Mutating a nanobody against a Eubacteriales immunity protein

The target is an Immunity protein 63 domain-containing protein from Eubacteriales, possibly just one domain of it, and the binder is a 114-residue nanobody. Every structure and binding outcome here comes from computation rather than experiment.

Target sequence: MEVKILETDELKNEMECQINSVLPDLSLNNINFSIGTDNSPEGIYIYMQNDMYHYVITEKGKVCIHRQINTEEEVLWIILNEILFQVALDYAIQNRIPGKDFRRKLFEKEIELFSKFGVNFGRRKDEEINEILKRRPYNDK

Starting design: QVQLVESGGGLVQVGGSLRLSCVVSGSRFYRSTIGWYRQAPGKRREMVADIDPLYEAEYAGSVKGRFTISRDNAKKTSYLQMNNVKPEDTGVYYCRLLTFTEYWGQGTQVTVSS

The two are predicted to dock like this:
Amino acid sequence: MEVKILETDELKNEMECQINSVLPDLSLNNINFSIGTDNSPEGIYIYMQNDMYHYVITEKGKVCIHRQINTEEEVLWIILNEILFQVALDYAIQNRIPGKDFRRKLFEKEIELFSKFGVNFGRRKDEEINEILKRRPYNDK
Amino acid sequence: QVQLVESGGGLVQVGGSLRLSCVVSGSRFYRSTIGWYRQAPGKRREMVADIDPLYEAEYAGSVKGRFTISRDNAKKTSYLQMNNVKPEDTGVYYCRLLTFTEYWGQGTQVTVSS
């Protein structure tokens, strides 16, 4: 069974609906739901073209990142990574524990936020964090 | 467009303190490493300190224990607190935002006098 690929405007509406049903105050205003190419304004672009979703980042008139994505779930994952990091960072700053690695509160909050979108998202974020910690363990002062 | 504006430079006496600021315009500040570099007359630009998105800071050996880098993501600003300054700290201080490319400020002059 083939999954329908949404046109760019439909994708935007679907992502807004899914995200705001979980966290109503989040904005996707920092993401351009339109084609991004060389000489596009600097920014983040998410769009459908040729039955594929595309994630593009431009800087200084050049495409720096271009990923092709098959599923709405992966598009959602990418968008959440773009918007939830700042939310978790703000929380960690406001809840800093003197003498503890700043990342403890940040990572806790990231896992909590991603878990609100599904067990699989929470688990995937936890796995990413565990890989980070293997390379750079917490460093409490 | 991303722009970086340094401020806070000036004349400071040996052993004194100075605080530099770098204000960044652009949407990717909080995901990027921001740092401070300096260039003395006739010398190459050298790293002084940087701080990554996870607040992990690194310092050049010559400034460790004397300088502190910080960032305020709400203000898109990095600070370099310079304490116990020495004559060799004299130079133009540039902030650098490391993205998929890199951006530099115009620089601010720091002059350490005896």
């Amino acid at each position: 069974m083939e999954v329908k690929i949404l046109e760019t405007d439909e994708l935007k509406n679907e992502m807004e609906c899914q995200i705001n049903s979980v966290l109503p105050d989040l904005s996707l205003n920092n993401i351009n739901f339109s084609i991004g190419t060389d000489n596009s304004p600097e920014g983040i672009y998410i769009y459908m073209q040729n039955d594929m979703y595309h994630y593009v980042i431009t800087e200084k008139g050049k495409v720096c990142i271009h990923r092709q994505i098959n599923t709405e779930e992966e598009v959602l994952w990418i968008i959440l990574n773009e918007i939830l990091f700042q939310v978790a960072l703000d929380y960690a700053i406001q809840n800093r524990i003197p003498g503890k690695d700043f990342r403890r509160k940040l990572f806790e909050k990231e896992i909590e936020l991603f878990s609100k979108f599904g067990v699989n998202f929470g688990r995937r974020k936890d796995e990413e964090i565990n890989e980070i910690l293997k390379r750079r363990p917490y460093n409490d002062k | 467009q991303v722009q970086l504006v340094e401020s806070g430079g000036g004349l400071v006496q040996v052993g004194g303190s100075l605080r530099l600021s770098c204000v960044v315009s652009g949407s990717r500040f909080y995901r990027s490493t921001i740092g401070w570099y300096r260039q003395a007359p006739g010398k190459r630009r050298e790293m002084v300190a940087d701080i990554d998105p996870l607040y992990e800071a690194e310092y050049a050996g010559s400034v460790k224990g004397r300088f502190t880098i910080s960032r305020d993501n709400a203000k898109k600003t990095s600070y370099l607190q310079m304490n116990n300054v020495k004559p060799e700290d004299t130079g133009v201080y540039y902030c650098r935002l490391l993205t998929f490319t890199e951006y530099w400020g115009q620089g601010t002059q720091v002059t350490v006098s005896s």

Numbering is sequential along each chain, not by an antibody scheme, and residues are the binder's unless assigned to the target.

The starting design uses all three CDR loops. CDR1 and CDR2 rest on the target's helices, with Tyr30, Arg31 and Leu54 gathered around target Phe85, and Tyr55 against target Ile93 and Phe102. CDR3 reaches the target's strands, where Phe100 packs and its neighbors hydrogen-bond to target Glu42, Glu59 and Lys60. Each mutant is compared with the parent sequence, meaning the best design so far.

1. Leu54Phe with Glu56Asp, both in CDR2, is predicted to make a tighter binder than the parent sequence. Leu54 touches target Phe85 and Arg103, while the larger ring also reaches target Leu106 and Phe107. Asp56 keeps the salt bridge to target Arg136 and adds packing against it. Fuller burial of the hydrophobic patch is a plausible cause, though neither mutation is isolated. Both are carried forward.

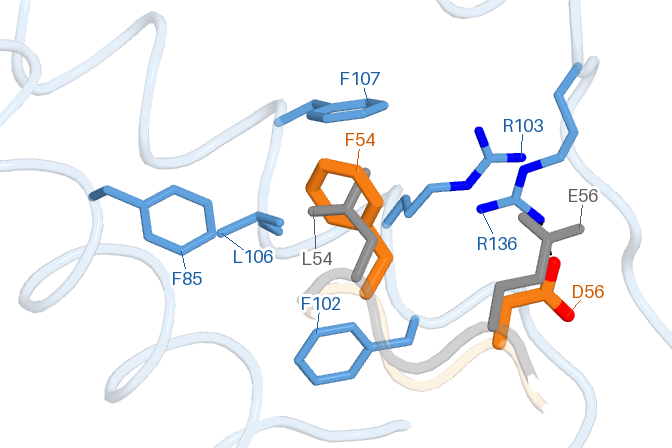
Leu54Phe and Glu56Asp near target Phe85, Leu106, Phe107 and Arg136, with old side chains gray, new ones orange and target residues blue. Dashes in these pictures mark polar contacts in a single prediction; only those that persist from model to model count as bonds in the text.

2. For Asp52Gln, Phe54Tyr, Tyr55Leu and Tyr103Ala together, predicted binding is far weaker than the parent's. The mutant cannot be placed reliably on the target, so we know only what it gives up: the charge pairing Asp52 with target Arg136, the ring against target Phe102, and Tyr103's hydrogen bond to target Glu42. The parent stays.

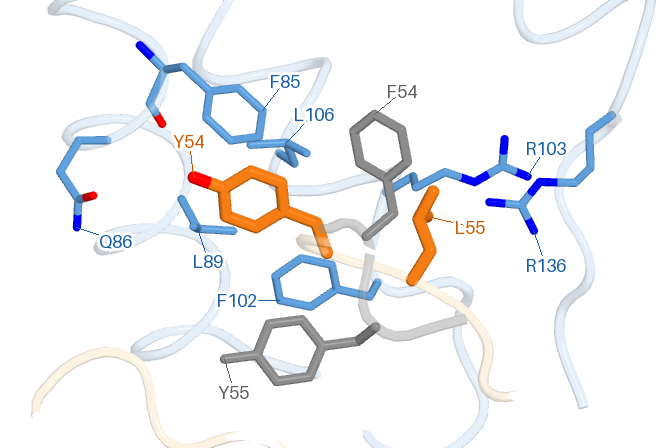
Phe54Tyr and Tyr55Leu laid onto the parent's pose, near target Phe85, Phe102 and Arg103.

3. With Pro53Gly, Tyr55Leu, Phe100Tyr and Tyr103Ala, the predicted change in binding is a large decrease. Again no trustworthy pose emerges. Glycine removes the side chain touching target Phe85 and may loosen CDR2. This mutant shares Tyr55Leu and Tyr103Ala with the previous one, which casts suspicion on losing those rings without proving the case. None is kept.

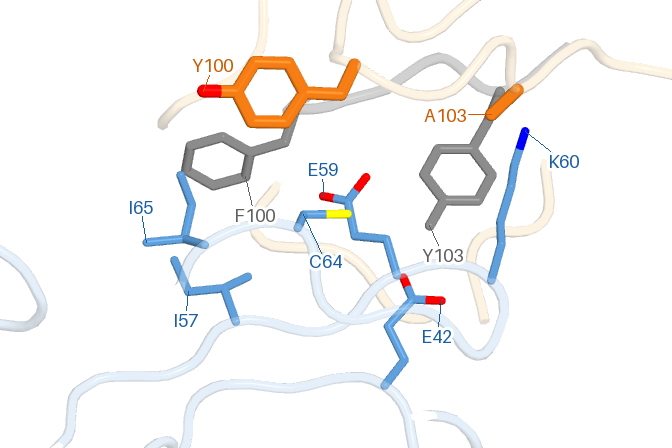
Phe100Tyr and Tyr103Ala laid onto the parent's pose, near target Glu42, Ile57, Glu59 and Lys60.

4. Following Thr101Val in CDR3, computed affinity decreases. Threonine hydrogen-bonds to target Glu59 through both side chain and backbone. Valine, similar in shape but lacking the hydroxyl, loses both bonds and packs against target Lys60. A new bond from Tyr30 to the backbone of target Glu82 apparently cannot compensate, and threonine stays.

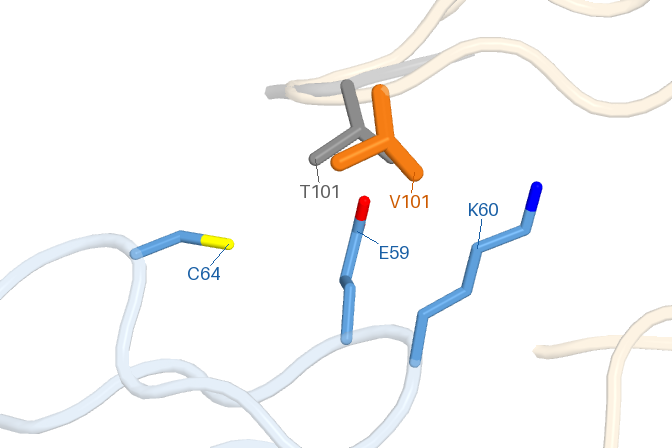
Thr101Val beside target Glu59, Lys60 and Cys64.

5. The Phe54Asp mutant is predicted to bind much less strongly. The ring's packing against target Phe85, Arg103, Leu106 and Phe107 disappears, and Pro53 leaves target Phe85 too. Aspartate instead forms a salt bridge with target Arg135. A small charged group seems a poor replacement on a largely hydrophobic patch, and the mutation is dropped.

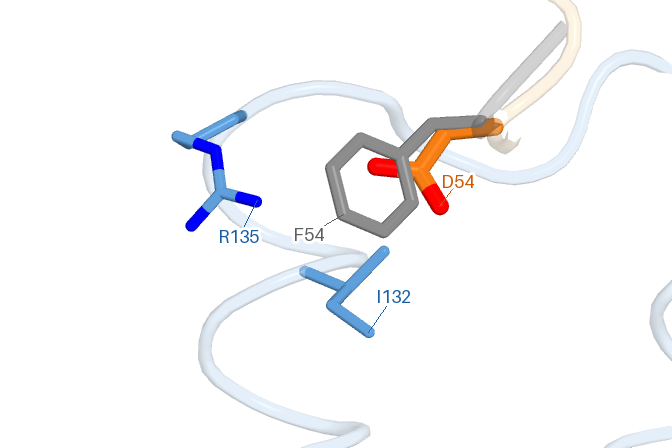
Phe54Asp near target Ile132 and Arg135, with the parent laid onto the mutant's pose.

6. Pro53Lys in CDR2 is expected to make the binder tighter. Both residues pack against target Phe85, so the contacts do not explain the gain. Lysine's long aliphatic stem can lie along an aromatic ring, and removing proline may let the loop settle differently. Lys53 joins the parent sequence.

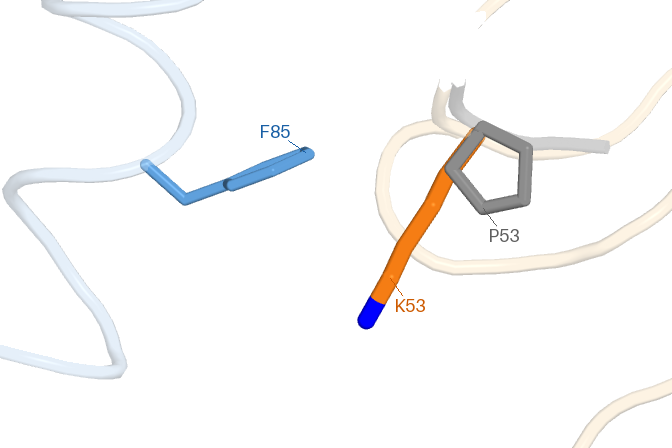
Pro53Lys beside target Phe85.

7. For Arg28Phe in CDR1 with Glu102Leu in CDR3, predicted binding is on par with the parent's. Position 28 trades its salt bridge, in this parent to target Glu59, for packing across target Glu42, Gly43, Ile44, Ile57 and Glu59, and Ser27 gains hydrogen bonds to target Glu42. Meanwhile position 102 loses its backbone bond to target Lys60, and Arg31 and Tyr103 lose hydrogen bonds too. Gains and losses seem to cancel, and neither mutation is kept.

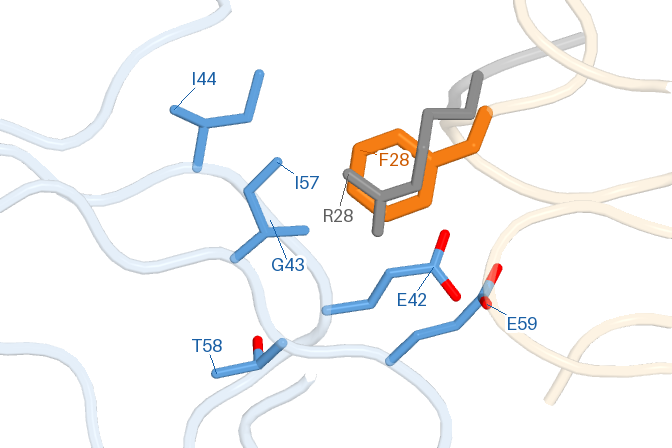
Arg28Phe near target Glu42, Ile44, Ile57 and Glu59.

8. With Tyr30Trp and Lys53Pro, the expected change in binding is a decrease. Trp30 adds target Phe85 to tyrosine's contact with target Gln86, and position 53 still touches target Phe85. Since proline undoes the gain of mutant 6, the reversion may account for the loss, leaving tryptophan's own effect uncertain. The parent stands.

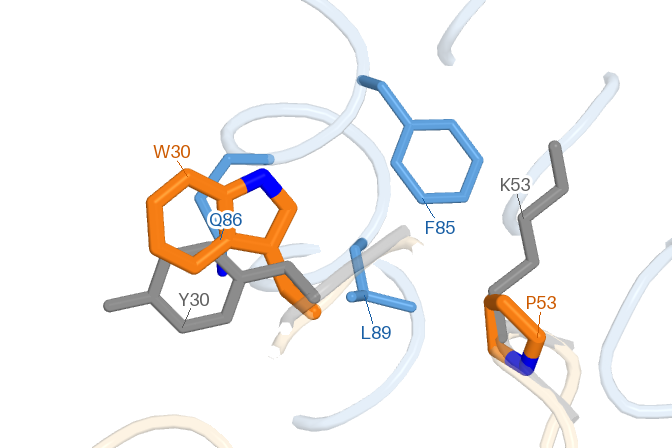
Tyr30Trp and Lys53Pro near target Phe85, Gln86 and Leu89.

9. Following Phe100Tyr alone, predicted affinity is about maintained. Either ring packs against target Ile57, Glu59, Cys64 and Ile65, with the same backbone bond to target Glu59. Arg31 gains contacts with target Glu82, to no evident benefit. The site appears to tolerate a hydroxyl, but the parent keeps phenylalanine.

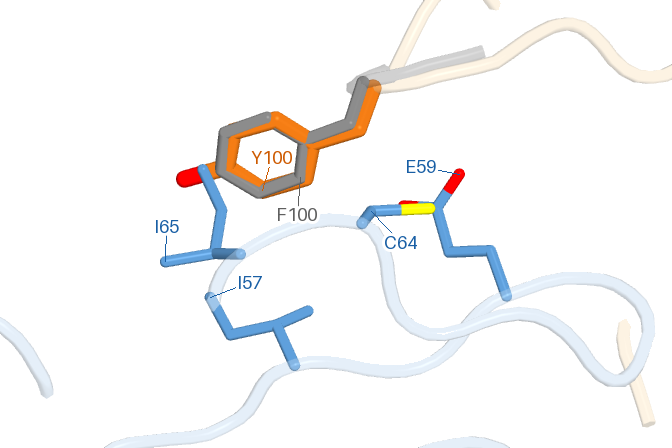
Phe100Tyr against target Ile57, Glu59, Cys64 and Ile65.

10. The mutant combining Tyr30Leu, Asp52Thr, Thr99Tyr and Tyr103Leu is expected to bind far less strongly. Its placement is too uncertain to read contacts from. In the parent, these side chains engage target Gln86, Arg136, Glu59 and Glu42 respectively, so all three loops are disturbed at once and no single mutation can be blamed. All are discarded.

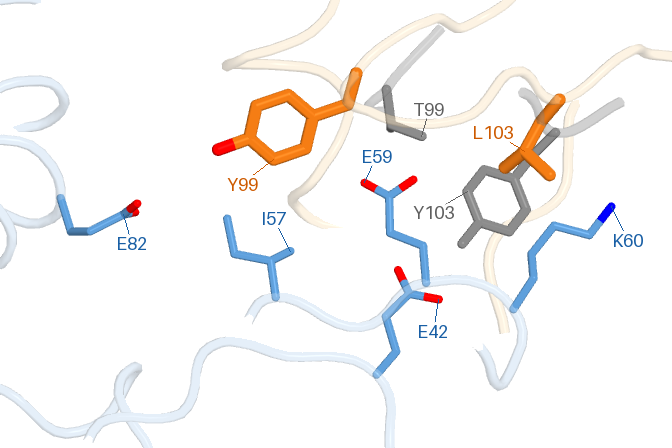
Tyr103Leu and Thr99Tyr near target Glu42, Ile57, Glu59 and Lys60.

11. Combining Arg28Tyr, Arg31His, Phe54Tyr and Tyr55Trp is predicted to make a much looser binder. Tyr54 and Trp55 keep their predecessors' partners, and Tyr54 adds target Ile132. However, Tyr28 exchanges a salt bridge for packing on target Ile44, His31 loses the bond to the backbone of target Asn81, and Tyr103 switches its hydrogen bond from target Glu42 to Glu59. Removing two arginines near an acidic surface may contribute, as may crowding by larger rings. The parent is unchanged.

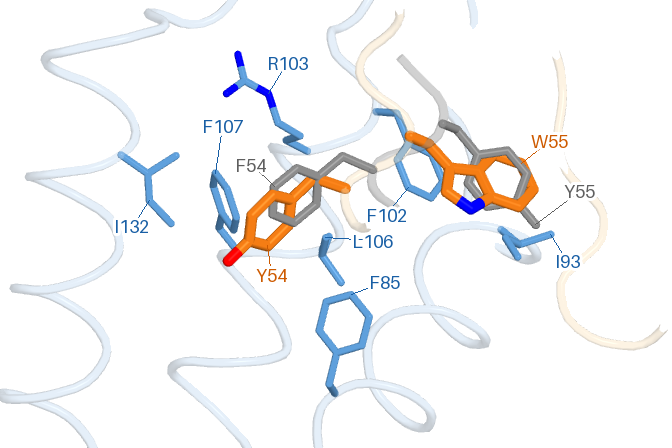
Phe54Tyr and Tyr55Trp near target Phe85, Ile93, Phe102 and Ile132.

12. For Phe54Met, computed binding is weaker than the parent's. Methionine touches the same four target residues, so reaching the patch is apparently not enough. A flat, rigid ring may fit it more closely than a flexible chain does. Phe54 remains.

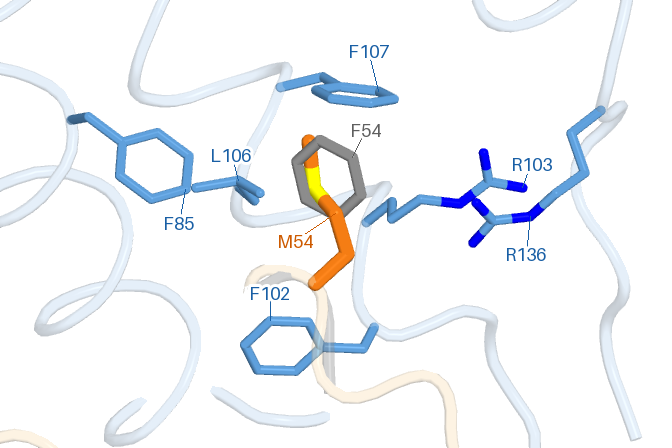
Phe54Met among target Phe85, Arg103, Leu106 and Phe107.

13. With Glu102Leu alone, the predicted change in binding is a large decrease. The backbone bond to target Lys60 survives, so the contacts offer no explanation, though glutamate's charge may help near that lysine. Mutant 7 carries the same mutation with no net loss, suggesting that Arg28Phe compensates there. Glu102 is retained.

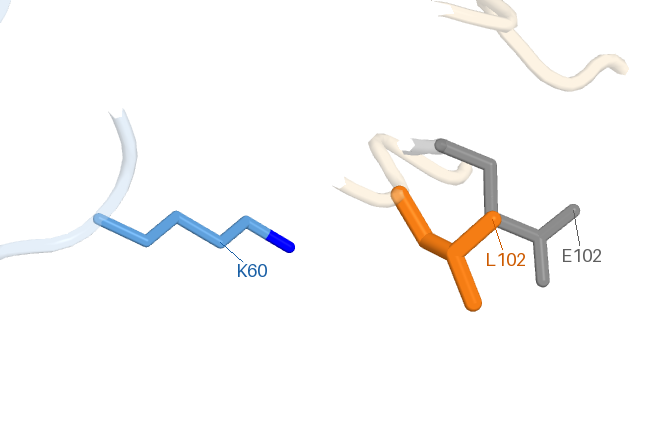
Glu102Leu beside target Lys60.

14. Following Tyr55Phe, Leu98Lys, Thr99Arg and Phe100Tyr, predicted affinity increases. Phe55 keeps target Ile93 and Phe102 and exchanges target Leu89 for Arg96, while Tyr30 picks up target Phe85 and Leu89. Lys98 makes no lasting contact, and Arg99 gives up threonine's hydrogen bond, only grazing target Ile57 and Glu59. Tyr100, neutral on its own, packs as before. Added positive charge may suit the nearby target glutamates, but the credit cannot be divided. All four enter the parent sequence.

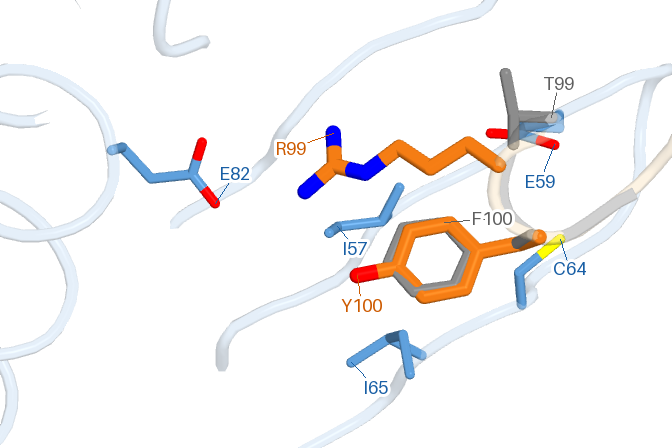
Phe100Tyr and Thr99Arg near target Ile57, Glu59, Ile65 and Glu82.

15. The Phe55His and Arg99Ser mutant is predicted to bind less strongly. The smaller, more polar histidine keeps only target Phe102, losing target Ile93 and Arg96. Serine restores a hydrogen bond to target Glu59 but removes a positive charge. Either could underlie the loss, and neither is kept.

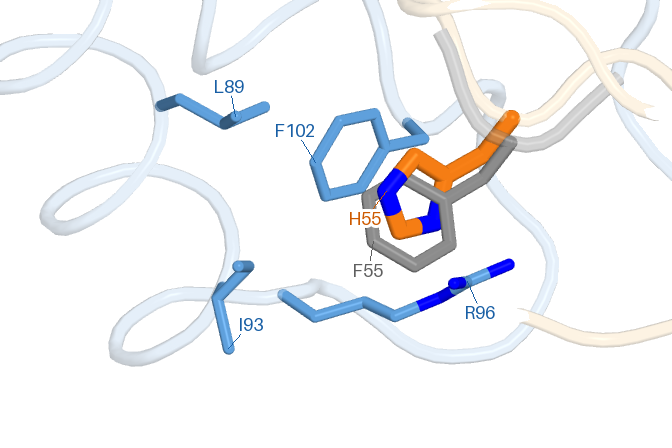
Phe55His near target Leu89, Ile93, Arg96 and Phe102.

16. Ser32Lys in CDR1 is expected to make a tighter binder than the parent sequence. Serine has no stable contact with the target, whereas lysine reaches target Glu42 and forms a salt bridge. Framework Val2, Ser27 and the Arg28 backbone also engage that glutamate, suggesting that the new charge pair steadies this whole edge of the interface. Lys32 is kept.

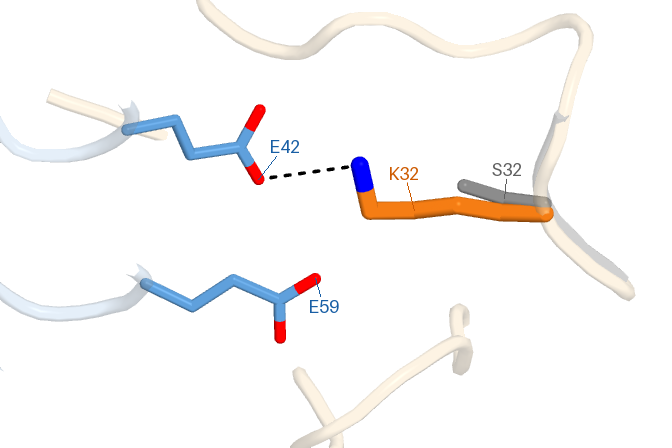
Ser32Lys near target Glu42 and Glu59.

Mutant 16 is the best design overall, with a confidently modelled interface and far stronger predicted binding than the start. It carries Ser32Lys, Pro53Lys, Leu54Phe, Tyr55Phe, Glu56Asp, Leu98Lys, Thr99Arg and Phe100Tyr.

Final design: QVQLVESGGGLVQVGGSLRLSCVVSGSRFYRKTIGWYRQAPGKRREMVADIDKFFDAEYAGSVKGRFTISRDNAKKTSYLQMNNVKPEDTGVYYCRLKRYTEYWGQGTQVTVSS

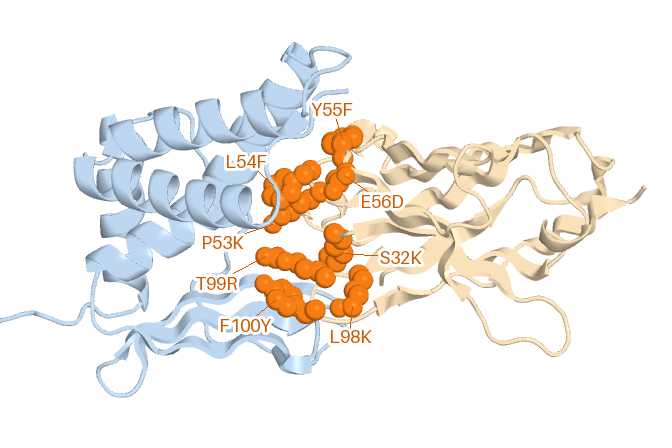
The final complex, with the target pale blue, the binder pale orange and side chains that differ from the start as orange spheres.

What does this target want? On its helices, the predictions favor aromatic packing: phenylalanine at binder position 54 against target Phe85, Leu106 and Phe107, supported by Tyr30 and a hydrophobic ring at 55. Lysine is preferred to proline at 53, and Asp56 pairs with target Arg136.

Along its strands, they favor phenylalanine or tyrosine at binder position 100 and polar partners for the target's glutamates: Thr101 for target Glu59, and Lys32 and Tyr103 for target Glu42. They disfavor aspartate or methionine at 54, valine at 101, and leucine at 102 on its own. Replacing Tyr103 or both CDR1 arginines also looks risky, although that evidence comes only from combined mutations.